Designing a minibinder against a TOBE domain-containing protein

The target is a TOBE domain-containing protein from Candidatus Competibacteraceae.

Target sequence: MRISTRNQFKGQATVLRIGPVNADVSVDIGGGDQIDALVTTKSLESLGIRDGVEVYALVKASSVMIMSGSAPLKLSARNQLRGSVIHCKKGVINGEVTIQLPGGGTVTAIVTNESFDGLELKEGVEAIAVFKSTSVMLGVES

Starting binder sequence: GIALAQAAAYLEQLIATDSADEQKRLGEEFRRFYRGYSEREREETRAYFREQLRALGYSDKDIDYAISPLN

The predicted pose of the binder on its target:
Amino acid sequence: MRISTRNQFKGQATVLRIGPVNADVSVDIGGGDQIDALVTTKSLESLGIRDGVEVYALVKASSVMIMSGSAPLKLSARNQLRGSVIHCKKGVINGEVTIQLPGGGTVTAIVTNESFDGLELKEGVEAIAVFKSTSVMLGVES
Amino acid sequence: GIALAQAAAYLEQLIATDSADEQKRLGEEFRRFYRGYSEREREETRAYFREQLRALGYSDKDIDYAISPLN
Repeated sequence: MRISTRNQFKGQATVLRIGPVNADVSVDIGGGDQIDALVTTKSLESLGIRDGVEVYALVKASSVMIMSGSAPLKLSARNQLRGSVIHCKKGVINGEVTIQLPGGGTVTAIVTNESFDGLELKEGVEAIAVFKSTSVMLGVES
Repeated sequence: GIALAQAAAYLEQLIATDSADEQKRLGEEFRRFYRGYSEREREETRAYFREQLRALGYSDKDIDYAISPLN
């Protein structure tokens, strides 16, 4: 086990913009989906990330929100990945939700049990995983 | 006391885990300690959980659900 983050996506990077402090990177995760990351320009350089480089996008399950797929809001969050619930279970204080994406990957979120009930989450329900580009960490193999 | 230290450790682990099954396992482990507590310790533990979970923004419904297995 190299890192404990529940959400790990492998894909090719595209550098969308390089600013004086921060850079915008898009990671192609297949199935028509991308993950946008806002990272420091220094980290972009030190990791050697440029167009076509294979990267890992890492997102903590606690940083992922779940939104209804049938009545969604319009949100400023850059990452909104639509899929189907394939696993969901209430715990002691929090519910665990996993959705399957068109490209075959999955996203796991941790939500309060009340939110779990209020969103009427169950297997087969359409849902949207929502997270900020600042919540994405990028990594490389080499 | 020892009871409060165990309760605090359990709560930290619950907050940190991303697994519903792990949350339940932790709860079962904690209840084994809890069954040995005095009535005063049990009351103190339930009050501690309620206060801490409320401070973290959990609803009374969520809190009641979480502590209902603790007699």

All structures and outcomes here are computed predictions, not laboratory measurements.

Problem. The starting binder is the first reference, the design to beat. Its Y10, in helix 1, only grazes target V92. What does the swap Y10→W do?

Solution. Predicted binding is much weaker. W10 makes no lasting target contact, so the contacts leave the drop unexplained.

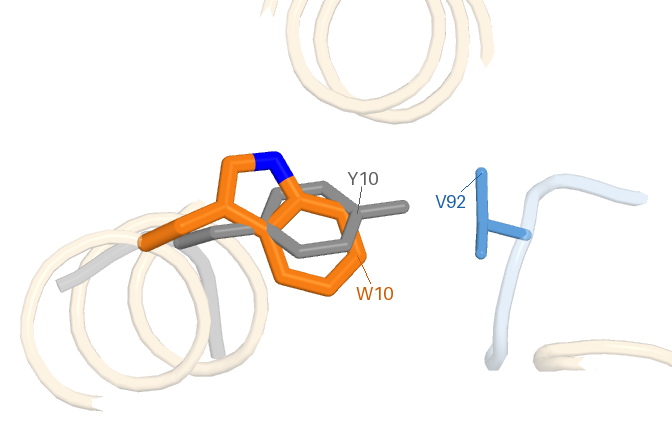
Y10→W beside target V92, with the old side chain gray, the new one orange and the target blue. Throughout, dashed lines are the polar contacts of just the one model drawn; the description keeps to bonds found in a majority of the models.

Problem. Binder loop residue D18 lies against target R6, A61 and I110, and its backbone hydrogen-bonds to R6. How does D18→M fare?

Solution. The mutant ranks worse. M18 touches only I110, suggesting that a long nonpolar side chain is a poor neighbor for the charged R6.

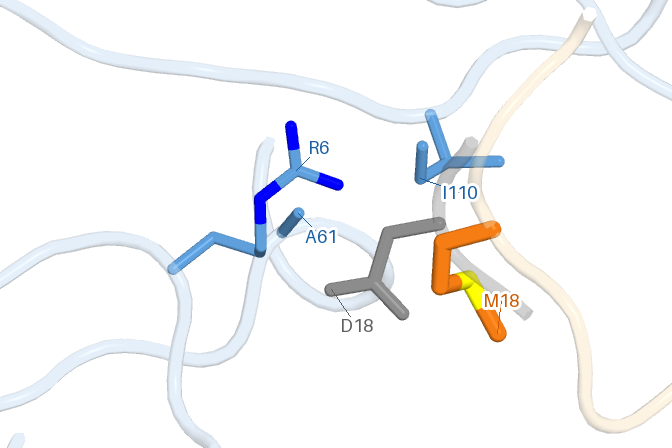
D18→M with target R6, A61 and I110.

Problem. Binder loop residue Y58 contacts target I93, N94 and T112, with a hydrogen bond to N94. What follows from Y58→E?

Solution. Predicted affinity decreases sharply, and no reliable binding arrangement emerges. A charge probably sits badly beside the hydrophobic I93.

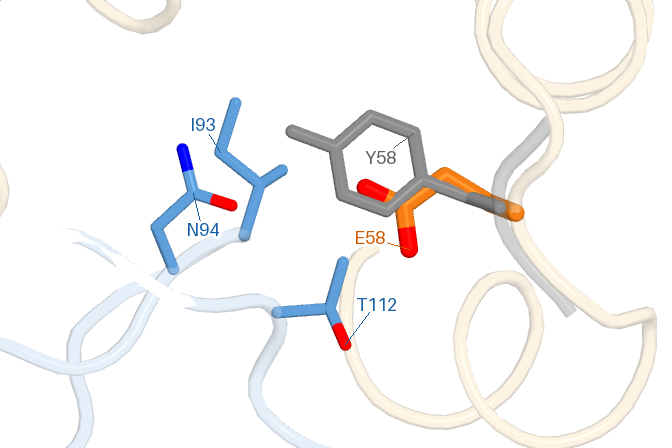
Y58→E overlaid on the reference pose, with target I93, N94 and T112.

Problem. In binder helix 4, D62 touches target E114 and hydrogen-bonds to its backbone, although both are negative. Is D62→R expected to help or hurt?

Solution. It is expected to hurt badly, and the binder's placement becomes uncertain. Aspartate's short reach and hydrogen bond may matter more than the charge repulsion.

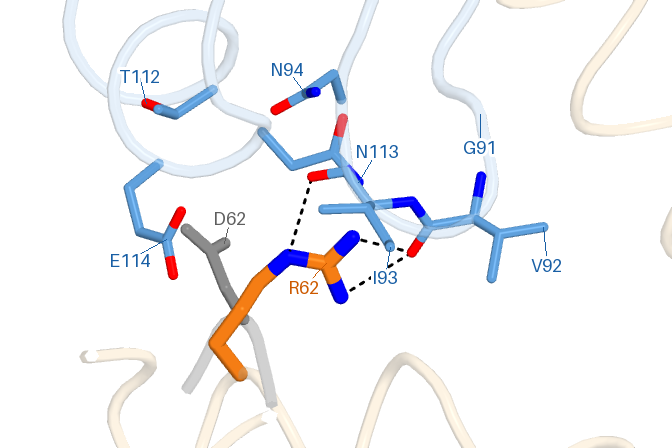
D62→R with target G91 to N94 and T112 to E114.

Problem. Binder Y58 still rests against target I93, N94 and T112 and hydrogen-bonds to N94. What about Y58→I?

Solution. This mutant ranks better and becomes the reference. I58 touches only I93, plausibly a good hydrophobic match. Elsewhere, binder Q23 trades its hydrogen bond to the backbone of target N94 for one to the side chain, binder K24 meets target G91, and binder D62 bonds to the backbone of target N113. Binder D18 loses its backbone bond to target R6, and binder D21 its packing against target K89.

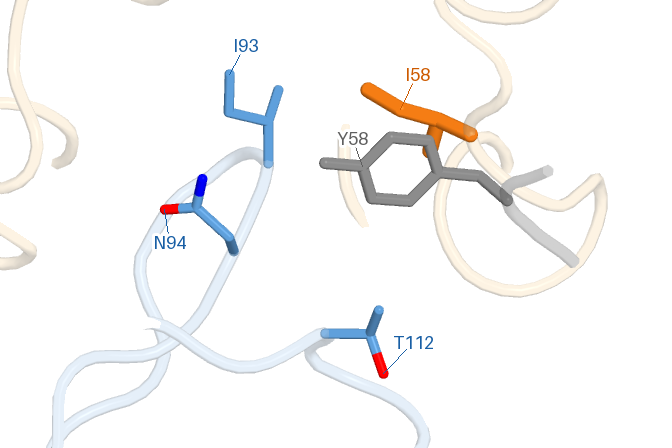
Y58→I with target I93, N94 and T112.

Problem. I15, in binder helix 1, just brushes target I93. How does I15→T compare?

Solution. Predicted affinity increases, and the swap joins the reference. T15 is just as marginal a neighbor of I93, so the contacts do not explain the gain.

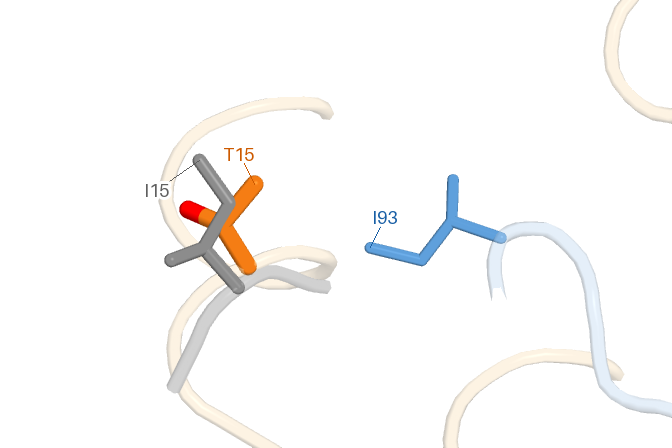
I15→T beside target I93.

Problem. Binder D18 now forms a salt bridge with target R6 and touches target I110. What does D18→N change?

Solution. Predicted binding is about the same, and D18 stays. N18 keeps I110 and lacks the salt bridge, but its backbone hydrogen-bonds to target N94, perhaps in compensation. Binder Q23 loses contact with target G91. The negative charge appears dispensable.

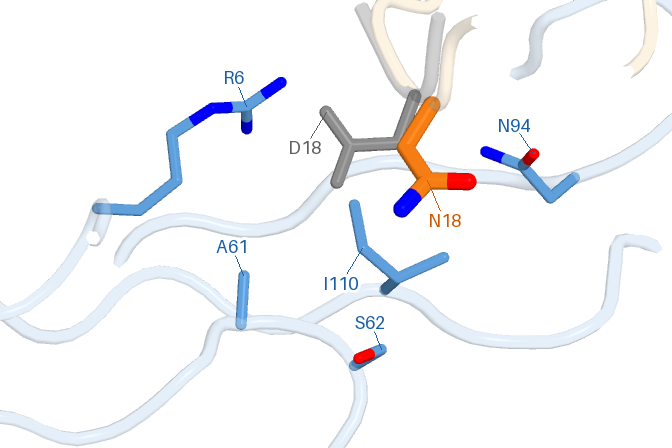
D18→N with target R6, N94 and I110 among its neighbors.

Problem. A20, in binder helix 2, nestles against target K89, and its backbone hydrogen-bonds to target E96. How does A20→Y rank?

Solution. It ranks far worse, with no dependable docking position. The ring is probably too large for a spot where the binder's backbone comes so close to the target.

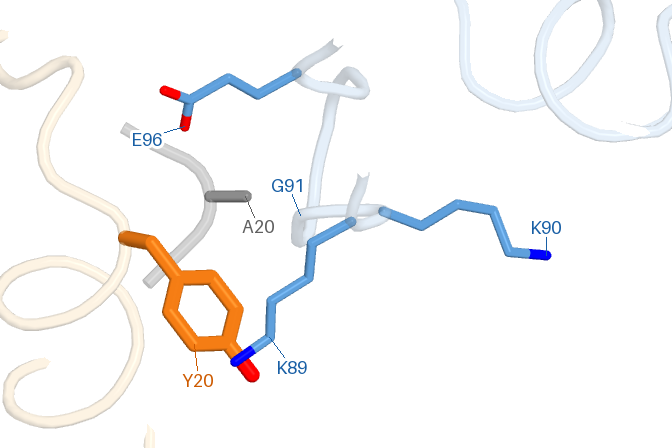
A20→Y overlaid on the reference pose, with target K89, K90, G91 and E96.

Problem. L14, in binder helix 1, presses against target loop residues V92 and I93. What happens with L14→W?

Solution. The mutant is a much poorer predicted binder, and its contacts cannot be assigned with confidence. Tryptophan is also hydrophobic, but likely too bulky for leucine's place.

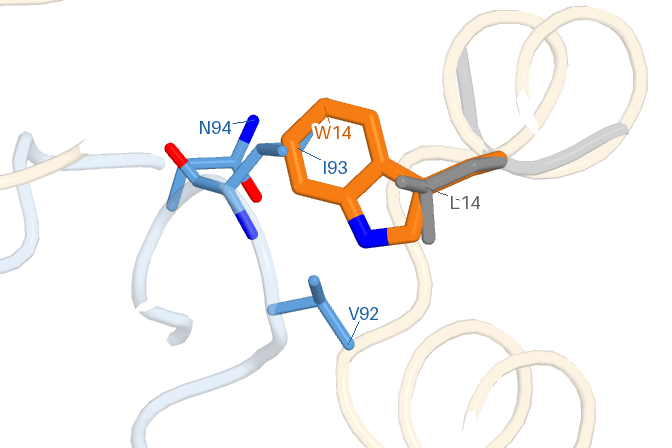
L14→W overlaid on the reference pose, with target V92, I93 and N94.

Problem. Binder A20 contacts target K89 and E96. What is the effect of A20→F, a ring without tyrosine's hydroxyl?

Solution. Predicted binding is again far weaker, and the complex has no well-defined arrangement. The two aromatic mutants together point to size as the trouble.

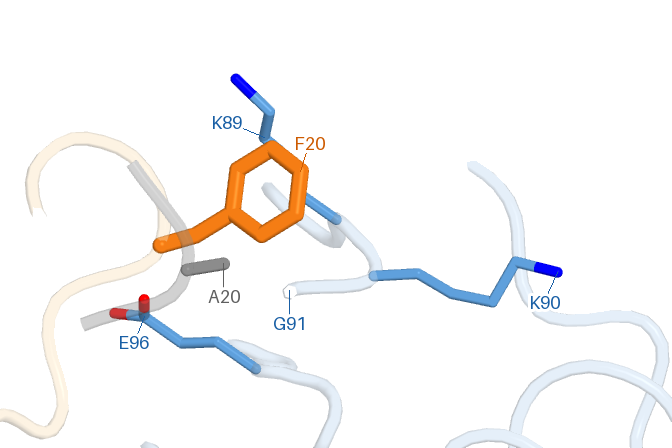
A20→F overlaid on the reference pose, with target K89, K90, G91 and E96.

Problem. K24, in binder helix 2, leans on target G91. Is K24→N expected to help or hurt?

Solution. It is expected to help, and this mutant becomes the reference. N24 keeps the G91 contact and hydrogen-bonds to the backbone of target K90 and V92, while the backbone of binder D18 gains a bond to target N94. A short amide, able to both donate and accept hydrogen bonds, seems well suited to this stretch of target backbone.

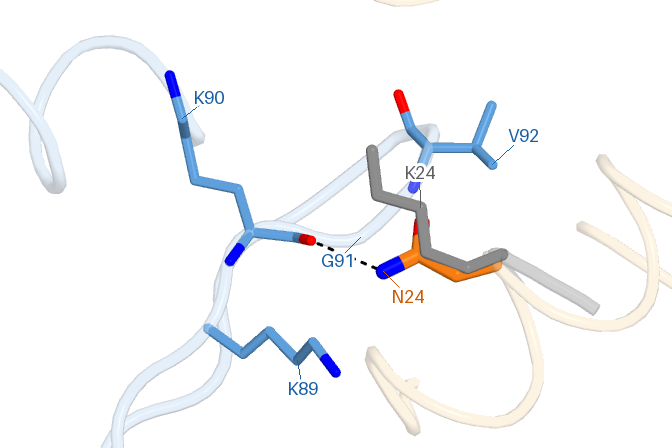
K24→N with target K89, K90, G91 and V92.

Problem. Binder D18 has a salt bridge to target R6, a backbone bond to N94 and a contact with I110. How does D18→W fare?

Solution. Predicted affinity decreases. W18 keeps the backbone bond and touches target R6, E96 and I110, without the salt bridge. Since asparagine is tolerated and methionine is not, this position seems to prefer small polar residues.

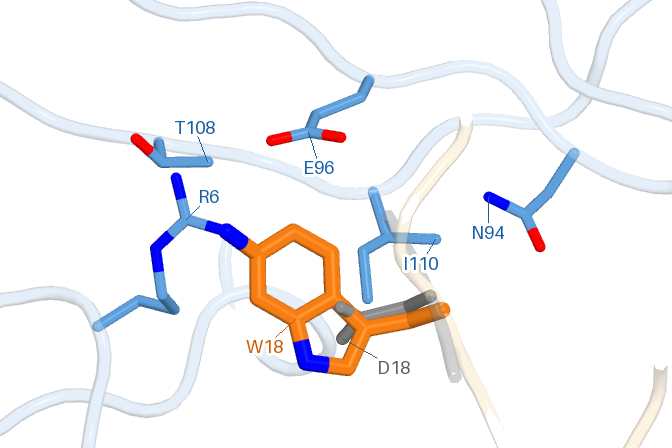
D18→W with target R6, N94, E96, T108 and I110.

Problem. Binder A20 offers target K89 a methyl group and target E96 a backbone bond. What does A20→G do?

Solution. The mutant ranks far worse. G20 keeps the E96 bond but loses K89, and binder N24 loses its bond to the backbone of target V92. Alanine probably fills a small space, and it may also steady the helix better than flexible glycine.

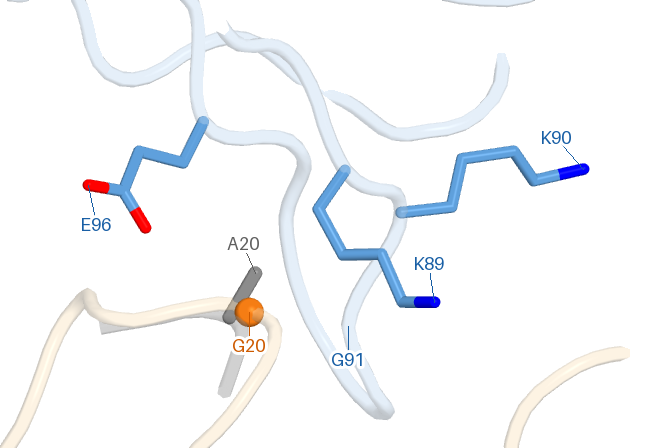
A20→G with target K89, K90, G91 and E96.

Problem. E28, in binder helix 2, has no persistent target contact. What comes of E28→D?

Solution. Predicted affinity is essentially unchanged, and the reference stands. D28 likewise has no steady partner, which fits a conservative swap outside the interface.

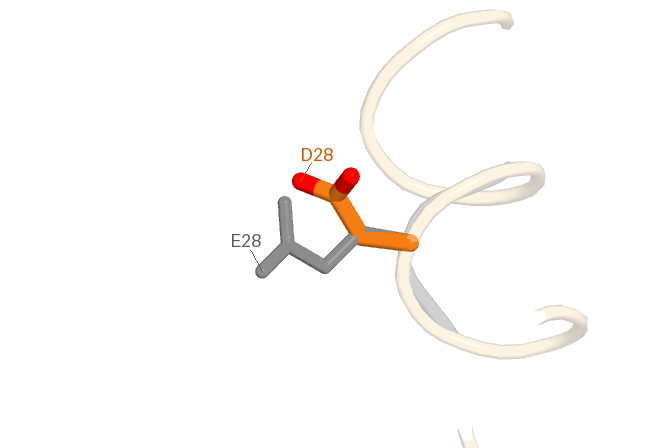
E28→D, with no target residue near enough to draw.

Problem. L53, in binder helix 3, sits against target I93. How does L53→A compare?

Solution. It is a far poorer predicted binder that cannot be placed reliably on the target. Shortening the leucine likely removes hydrophobic cover from I93 and may loosen the binder's own core.

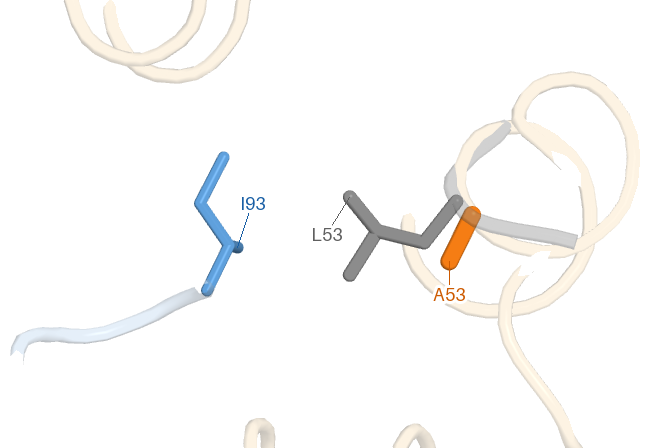
L53→A overlaid on the reference pose, with target I93.

Problem. K61, in binder helix 4, touches target E114. What does K61→V do?

Solution. The mutant ranks about the same and is not kept. V61 also touches E114, suggesting that this contact does not depend on a positive charge.

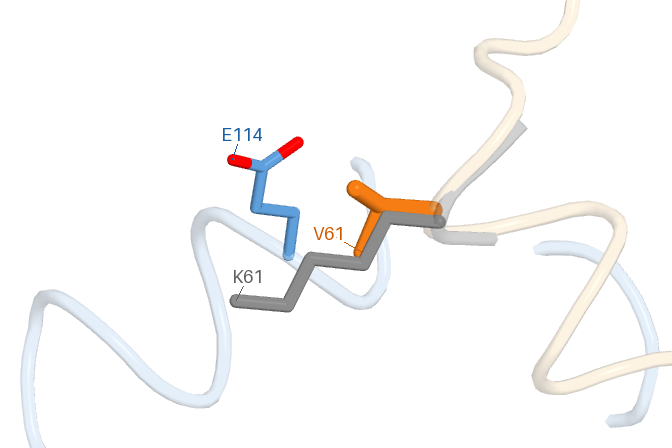
K61→V beside target E114.

The best design carries Y58→I, I15→T and K24→N. It ranks far better than the start, and its interface is predicted with confidence.

Final binder sequence: GIALAQAAAYLEQLTATDSADEQNRLGEEFRRFYRGYSEREREETRAYFREQLRALGISDKDIDYAISPLN

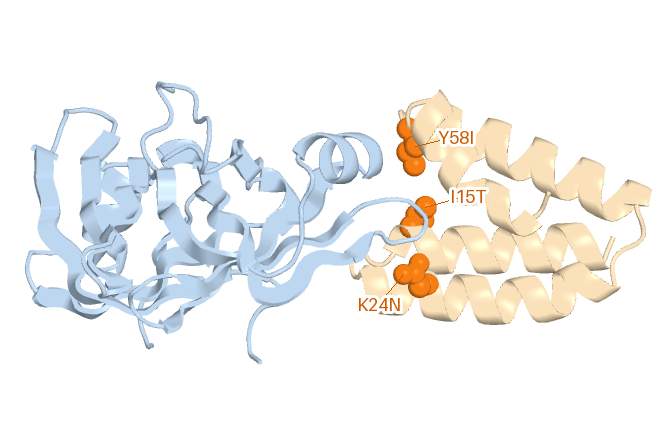
The final complex, with the target pale blue, the binder pale orange and the side chains changed by I15→T, K24→N and Y58→I as orange spheres.

The predictions favor a binder that surrounds target V92 and I93 with aliphatic side chains, here L14, L53, I58 and A66. They also favor amides at binder Q23 and N24, which between them hydrogen-bond to the target backbone at K90, V92 and I93. Binder position 20 does best with alanine against target K89, which also forms a salt bridge with binder D21. Position 18 suits a small polar residue, and D62 is worth keeping for its bonds to the backbone of target N113 and E114. Threonine is preferred to isoleucine at binder position 15, for no evident reason.

On the binder, the predictions argue against tryptophan at 10 or 14, large nonpolar residues at 18, rings or glycine at 20, alanine at 53, glutamate at 58 and arginine at 62.